Client: A tyrosine stands out on the extended C-terminal strand of my target, the uncharacterized protein MG376 from Mycoplasma genitalium. How does my 94-residue minibinder meet it?

Target: MLNCVFLEGEIESTKWSHKKTGFLVTIKQKRLFGERSFTDFFVFYANGQLAFELEAYTQKFKTISIEGILRTYLEKRSGIWKTTIEVVKIMKPNSKVMIDYQES

Starting binder: NKKSVESTLPTGELYIDIGKDGAKYVSHTIEGSSPDILVEVTPIGNMIIIRITKKLEDITEDMSGDFKVTAKLSDGSTKIVTLKVKVEKLDDNQ

Here is the predicted structure of the unmutated complex.
Amino acid sequence: MLNCVFLEGEIESTKWSHKKTGFLVTIKQKRLFGERSFTDFFVFYANGQLAFELEAYTQKFKTISIEGILRTYLEKRSGIWKTTIEVVKIMKPNSKVMIDYQES
Amino acid sequence: NKKSVESTLPTGELYIDIGKDGAKYVSHTIEGSSPDILVEVTPIGNMIIIRITKKLEDITEDMSGDFKVTAKLSDGSTKIVTLKVKVEKLDDNQ
Repeated sequence: MLNCVFLEGEIESTKWSHKKTGFLVTIKQKRLFGERSFTDFFVFYANGQLAFELEAYTQKFKTISIEGILRTYLEKRSGIWKTTIEVVKIMKPNSKVMIDYQES
Repeated sequence: NKKSVESTLPTGELYIDIGKDGAKYVSHTIEGSSPDILVEVTPIGNMIIIRITKKLEDITEDMSGDFKVTAKLSDGSTKIVTLKVKVEKLDDNQ
């Protein structure tokens, strides 16, 4: 079954979970549609050794790219299944794509 | 009215408004090519999405390409987007 997420963005905030079993990262994505802009915030997390690697990475860099998977959990307060993003890999890209464009 | 987008992912996306009163996407052309850069256009609602993908996972030198996307609309008008695409090789420390 296919379940794969690729995300990049500016690191907005980070925190350890209450019991320090997982490290959570919030990223910001700003997209431009003509003169309008939209901002999305995504939260992803890692557990175990990868959580420490994620923490170290976010202390050093302002932006981050990850490969992850969608996970669900039942939120007890609402009784609603929520979707979250678990990090599988911190991507260390060897290239940057830059696109300059003009509309007419 | 120049704009820029950067990404360290293999694919970058541009969202281009083409919507006008009554005009709809009909077709597009892409002028320019590169063996290392793929440009694709997908219409969605009152927009087109231009996706730019680097083909090679690991590059040994910087790459570039110039492209011109022309979208034709149902009222006979056109929307033109010119692109200068650069793929910059990064070292471990930036």

Consultant: That is target Y101, surrounded by binder K3, L14, I16 and V81. Binder strands 1 and 7 both pair with that target strand through backbone hydrogen bonds. All the structures and binding effects we discuss are computed predictions, not measurements.

Client: Each round mutates the incumbent, the best binder so far. What does K86R do?

Consultant: It ties by the score, so the starting design stays. On strand 7, arginine keeps lysine's backbone pairing and packing with target M98 and adds a salt bridge to target D100. That bridge may barely repay the cost of taking both charges away from water.

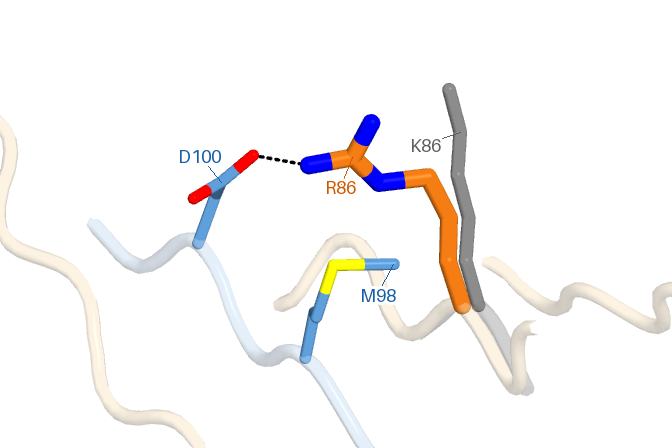
K86R beside target M98 and D100, with the old side chain gray, the new one orange and target residues blue. These views use one predicted model apiece and draw its polar contacts as dashes; the description keeps to bonds found in a majority of the models.

Client: And K2V, on strand 1?

Consultant: No change is predicted, and it is set aside. Lysine lies against target Q102, while valine touches both Q102 and D100. The positive charge seems dispensable here.

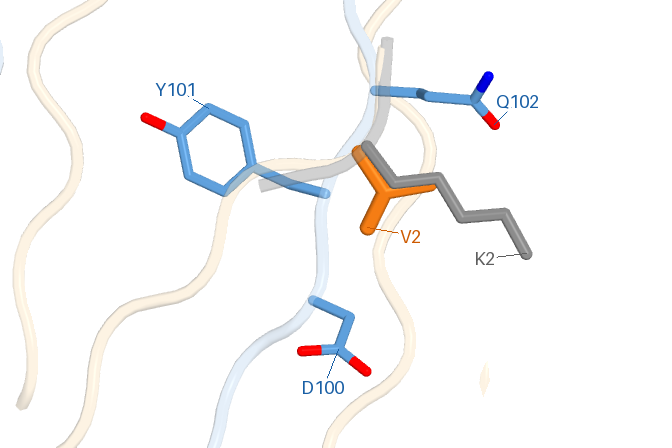
K2V with target D100, Y101 and Q102.

Client: What about I16Y+K54N+T82S?

Consultant: It draws level with the incumbent, which stays. Tyrosine on strand 2 covers target Y101 and E103 as isoleucine does. The shorter asparagine on strand 5 only grazes target S95 and V97. Serine on strand 7 keeps the backbone pairing with target Q102 but lacks threonine's additional hydrogen bond.

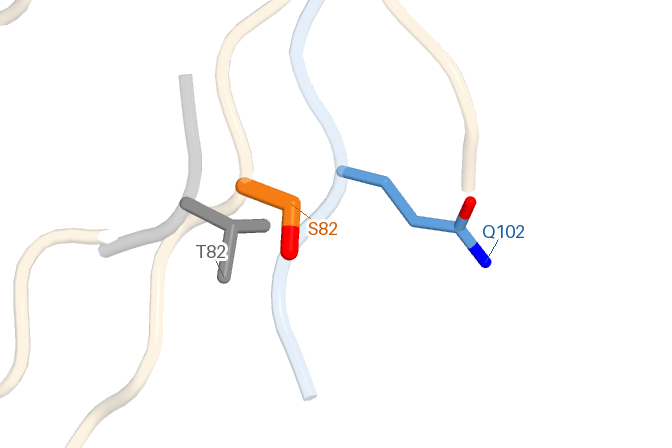
T82S beside target Q102.

Client: How does N1D+K72T+K84H fare?

Consultant: About the same, so nothing carries forward. Binder position 1 hardly reaches the target, and position 72 has no lasting contact. Histidine 84 pairs with target D100 through its backbone, as lysine does, which may explain the tolerance.

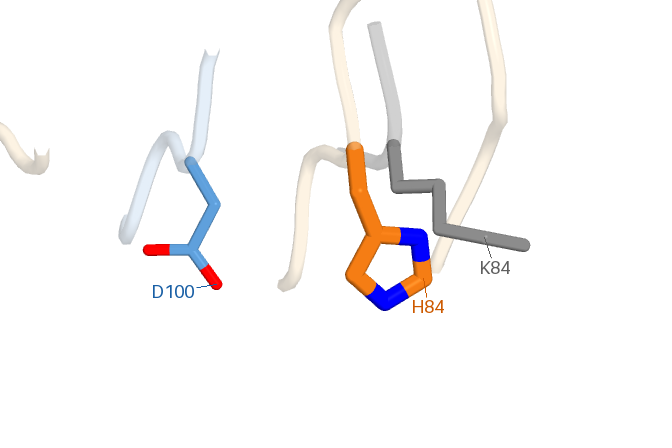
K84H beside target D100.

Client: What comes of P10R+D58E+T78S?

Consultant: A large predicted gain, making this the incumbent. Loop position 10 stays off the target, loop position 58 trades a hydrogen bond with target N94 for packing, and position 78 still just brushes target S104. Elsewhere, binder S7 and T8 give up hydrogen bonds to target E8: S7 bonds to target T63, while T8 bonds to target Y57 and rests against target F61. Removing a rigid proline might let that loop settle differently, but no mutation is isolated.

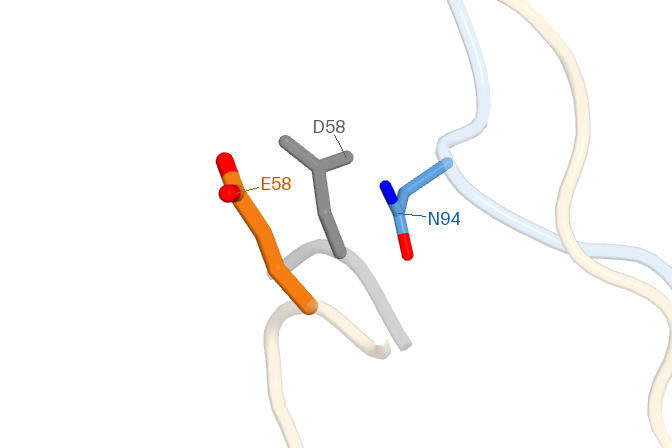
D58E beside target N94.

Client: On that background, G12V+E13D+L83M+K86R?

Consultant: It is slightly superior by the score, and all four carry forward. On strand 2, valine supplies a hydrophobic side chain against target V97 and I99 where glycine has none, and D13 comes just within reach of target K30. Methionine 83 adds target I99 to leucine's contact with Y101, and R86 bridges to target D100. Binder S7 and T8 lose their bonds to target T63 and Y57. Fuller hydrophobic packing is a plausible benefit, since K86R alone is neutral in the starting design.

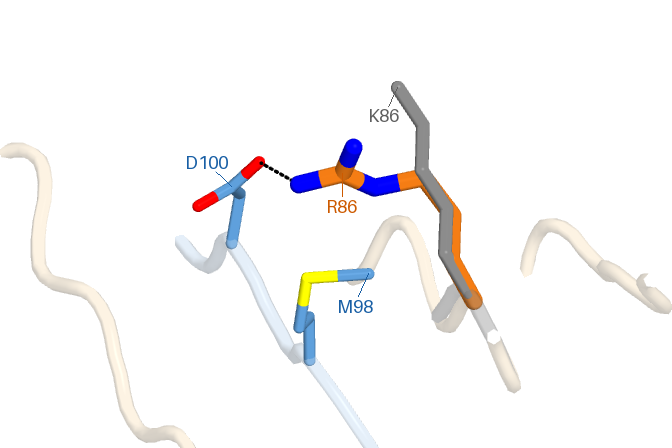
K86R with target M98 and D100, the old binder superimposed on the new pose.

Client: What about S4Y+S7Y+L9K+I16W?

Consultant: That is far inferior by the score. Binder Y4 replaces a hydrogen bond to target D100 with packing, and Y7 leans on target V97. Lysine 9 largely gives up leucine's fit against target E8, G9 and T63, while W16 loses target Y101. Binder V12 also leaves target V97 and I99. Added bulk, a charged loop residue or both may disturb the fit.

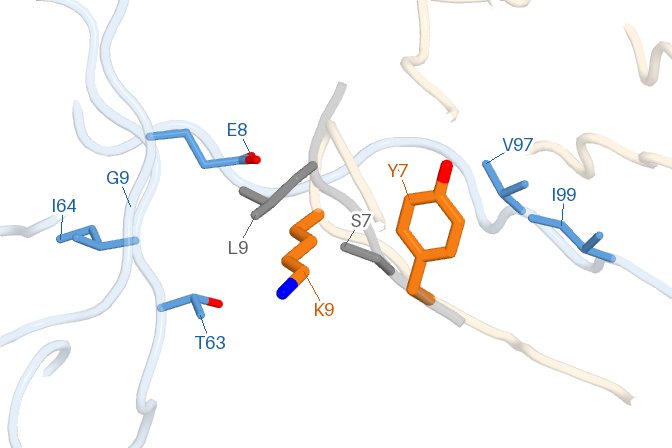
L9K and S7Y with target E8, G9, T63, I64, V97 and I99.

Client: And S7L+R51F+S78F?

Consultant: The predicted loss is large. On strand 5, arginine 51 bonds to the backbone of target K30 and lies against target L32; phenylalanine does neither. Leucine 7 keeps the backbone pairing with target V97, but neighbouring binder T8 and L9 lose packing. Position 78 remains marginal. Crowding at 7 or removal of the arginine could be responsible.

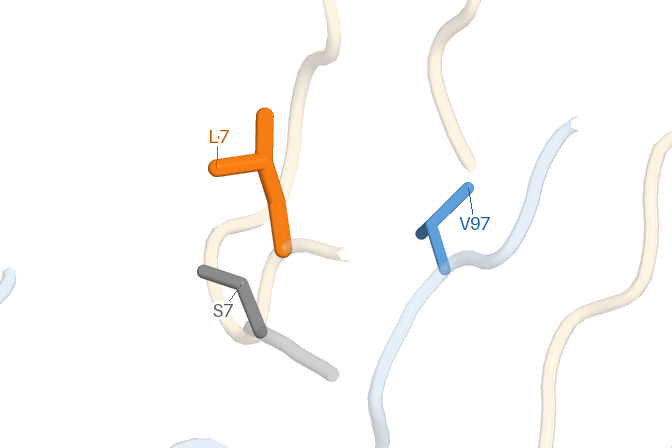
S7L beside target V97.

Client: How about I16H+T82E+L90Y?

Consultant: The score is essentially unmoved, and the incumbent stays. Histidine keeps isoleucine's contacts and adds a hydrogen bond to target E103. Glutamate preserves the backbone pairing with target Q102, and tyrosine spans target P93 through K96 like leucine. These positions appear to accept varied chemistry.

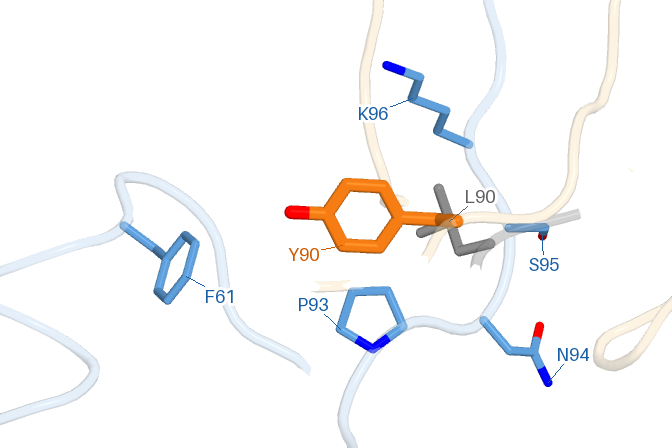
L90Y with target F61, P93, N94, S95 and K96.

Client: What does E61K do alone?

Consultant: It is superior by the score and becomes the incumbent. Neither side chain at this loop position steadily contacts the target, so direct contacts don't explain the result. Binder S7 and T8 do regain their links to target T63, Y57 and F61, suggesting an indirect effect of the charge reversal.

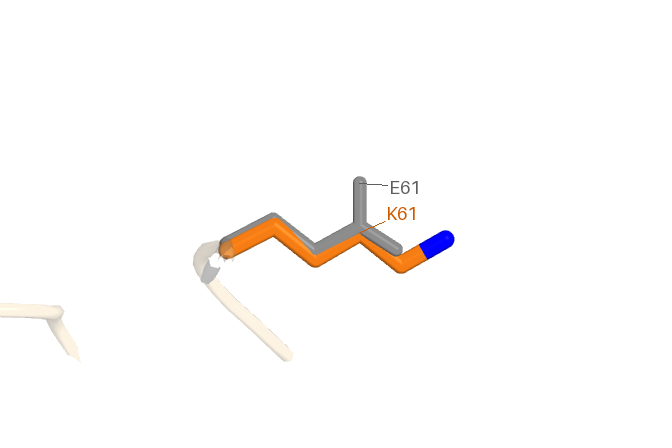
E61K, with the old binder superimposed on the new pose and no target residue near enough to draw.

Client: Then K3S+L9S+E58D?

Consultant: It brings a large predicted loss. Serine 3 retains target Y101 but cannot make lysine's salt bridge to target E103. Serine 9 exchanges leucine's packing for a hydrogen bond to target T63, and the shorter D58 scarcely reaches target N94. Each side chain shrinks, and the lost reach probably matters, though their shares are unknown.

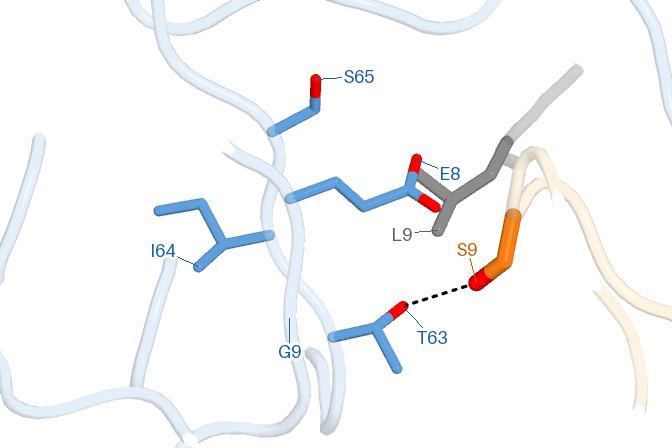
L9S with target E8, G9, T63, I64 and S65.

Client: What happens with K2Y+V85Y+R86Q+E88F?

Consultant: This design is inferior by the score. Binder Y2 adds contact with target Y101, but on strand 7, Y85 loses valine's close fit against target I99, and Q86 loses arginine's packing against target M98. Backbone pairing survives at 86 and 88, suggesting that pairing needs support from well-fitted side chains.

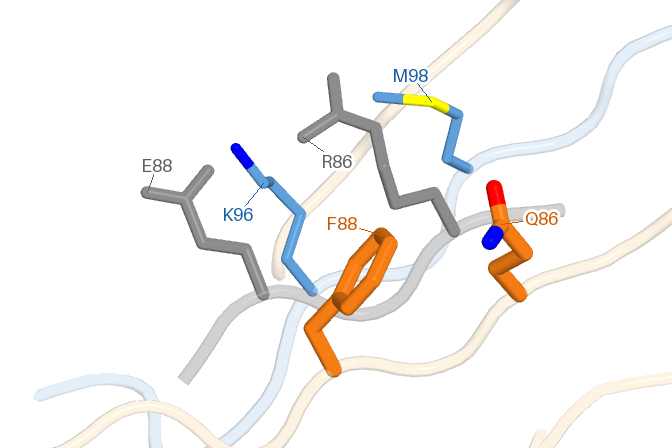
R86Q and E88F with target K96 and M98.

Client: And K54R?

Consultant: A slight predicted loss. Lysine bonds to target S95 and lies along target V97; arginine bonds to target N94 and S95 but leaves V97. The nonpolar contact could contribute, though asparagine weakens it too in an earlier, neutral combination.

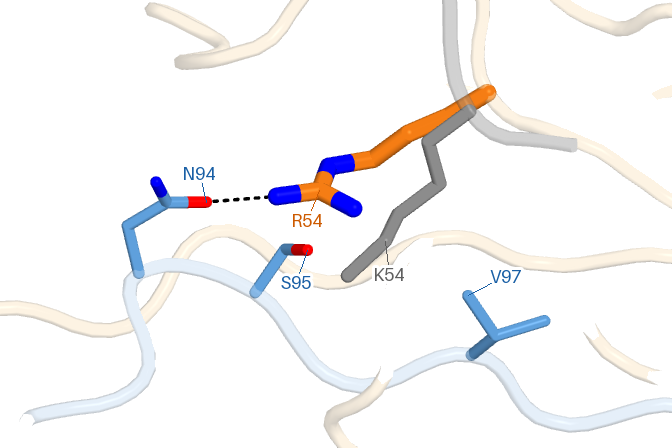
K54R with target N94, S95 and V97.

Client: Where does K2R+K3S+E58D+R86T land?

Consultant: Below the incumbent, as a predicted loss. Binder R2 keeps target Q102, but the salt bridge from position 3 to target E103 disappears again, and D58 withdraws from target N94. Threonine 86 swaps packing against target M98 for a bond to its backbone. Leucine 9 is retained here, possibly explaining the milder loss than with K3S+L9S+E58D.

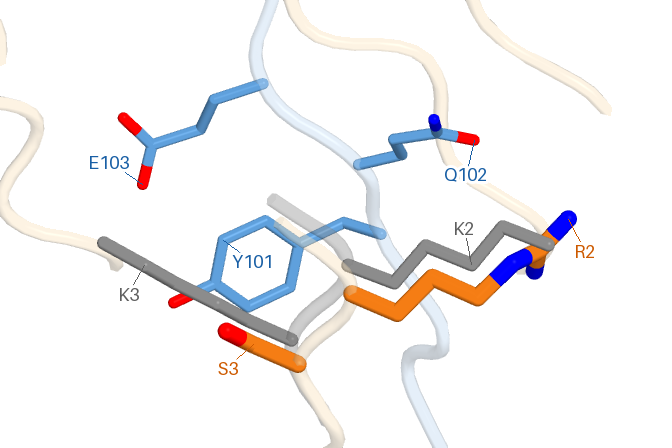
K3S and K2R with target Y101, Q102 and E103.

Client: What of N1S+E58T+I80Q+M83H?

Consultant: Neither gain nor loss is predicted, and it is not adopted. Position 1 remains peripheral. Like the residues they replace, T58 touches target N94, Q80 pairs with target S104, and H83 sits against target Y101. More polar side chains seem acceptable at 80 and 83 while those contacts persist.

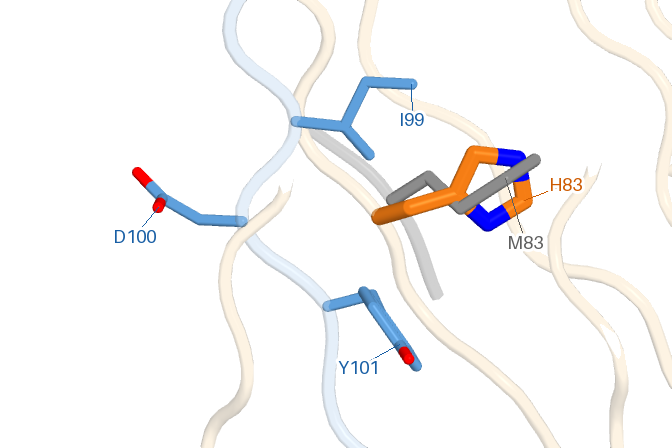
M83H with target I99, D100 and Y101.

Client: How does I52Y, on strand 5, compare?

Consultant: Evenly, so isoleucine stays. Tyrosine keeps target I99 and also reaches target V97, but binder V12 and K54 lose that same residue. The ring apparently redistributes the packing without improving it.

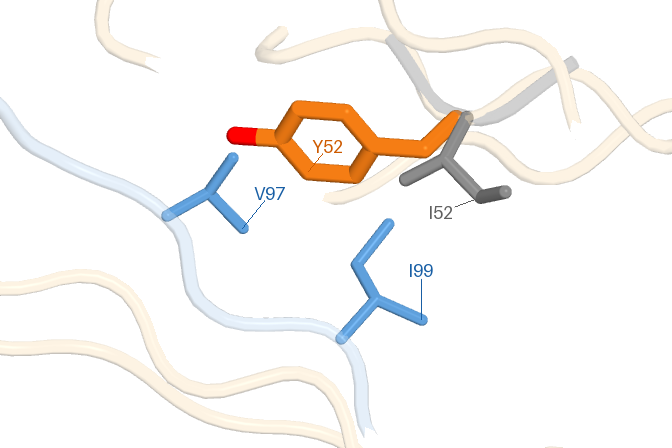
I52Y with target V97 and I99.

Client: And Y15W, on strand 2?

Consultant: The score holds steady, and tyrosine remains. Tryptophan extends the contact from target K30 to L32 and S37, while binder K2 loses target Q102. Covering more surface need not improve predicted binding.

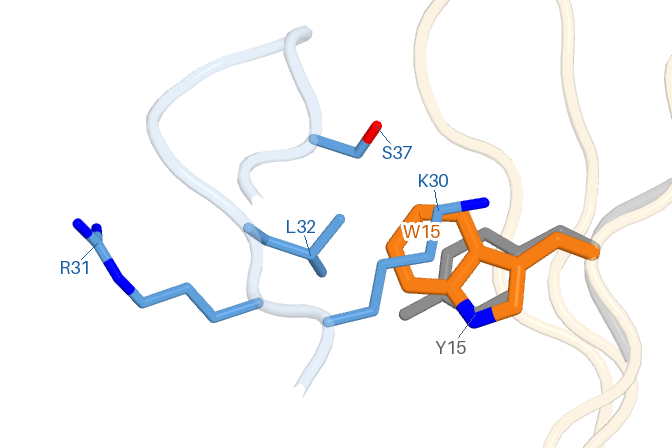
Y15W with target K30, R31, L32 and S37.

Client: What about I49R+E57V+R86S?

Consultant: By the score it is far inferior. Arginine on strand 5 abandons isoleucine's hydrophobic contact with target L32, and serine 86 no longer packs against target M98. Loop position 57 goes from grazing target N94 to touching target F6 and M91, while binder S7 and T8 lose links to target T63, Y57 and F61. Lost packing is a likely cause, but it cannot be assigned to one mutation.

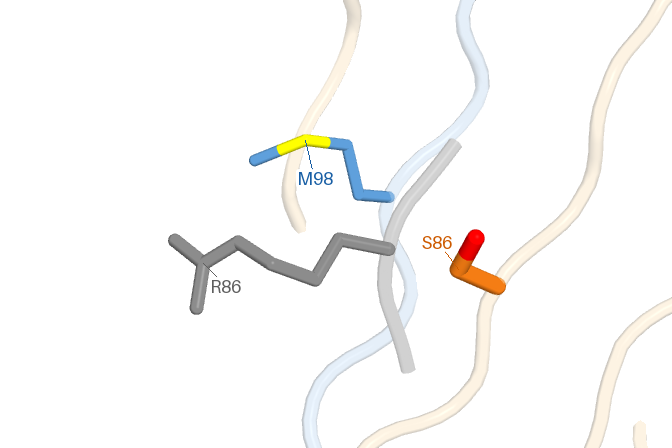
R86S beside target M98.

Client: And G45D?

Consultant: It is slightly inferior by the score. The loop glycine only skims target E35. Aspartate touches it and bonds to the backbone of target R36, but brings two negative charges together, and binder I44 loses contact with target E35. Repulsion may outweigh the new bond.

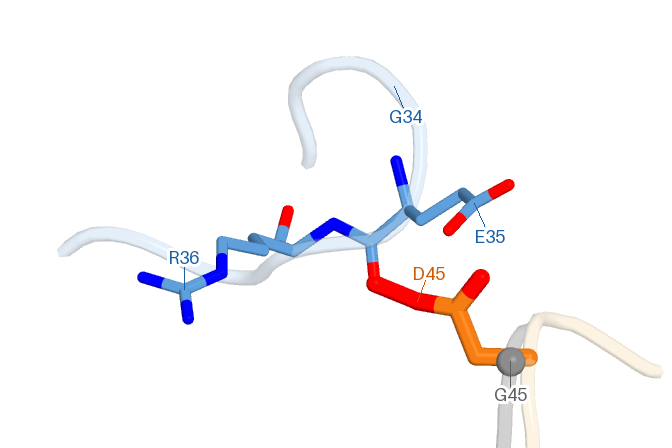
G45D with target G34, E35 and R36.

Client: Which design is best overall?

Consultant: The one carrying P10R+G12V+E13D+D58E+E61K+T78S+L83M+K86R. It is far superior to the start by the score, with a confidently predicted interface.

Final binder: NKKSVESTLRTVDLYIDIGKDGAKYVSHTIEGSSPDILVEVTPIGNMIIIRITKKLEEITKDMSGDFKVTAKLSDGSSKIVTMKVRVEKLDDNQ

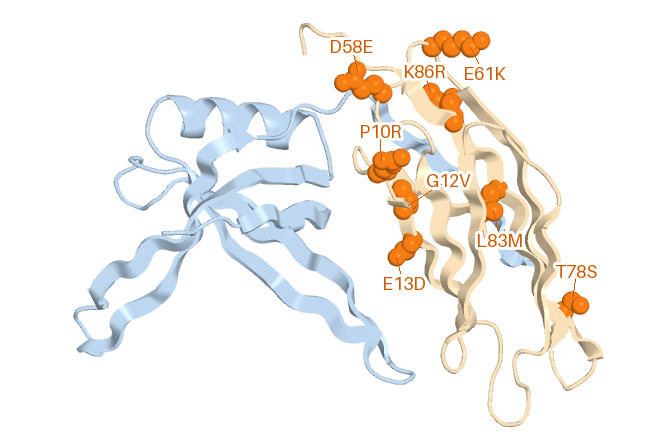
The whole final complex, with the target pale blue, the binder pale orange and side chains that differ from the start as orange spheres.

Client: So what does this target want from a binder?

Consultant: The predictions favor two strands pairing with the target's K96 to S104 stretch, backed by hydrophobic side chains: binder V12, I52 and V85 around target V97 and I99, and binder L14, V81 and M83 around target Y101. They also favor a small S7 and a hydrogen-bonding T8 near target T63 and Y57, an arrangement that accompanies both of the clearer gains.

Judging from combined mutations, they prefer lysine at binder position 3 for target E103, leucine at 9, a hydrophobic residue at 49 for target L32, arginine at 51, and a long lysine or arginine at 86 along target M98. They disfavor bulk at 7 or 85, shortening at 3, 9 or 86, and, mildly, an acid beside target E35. An extra contact alone is often no predicted improvement, especially when it displaces existing packing.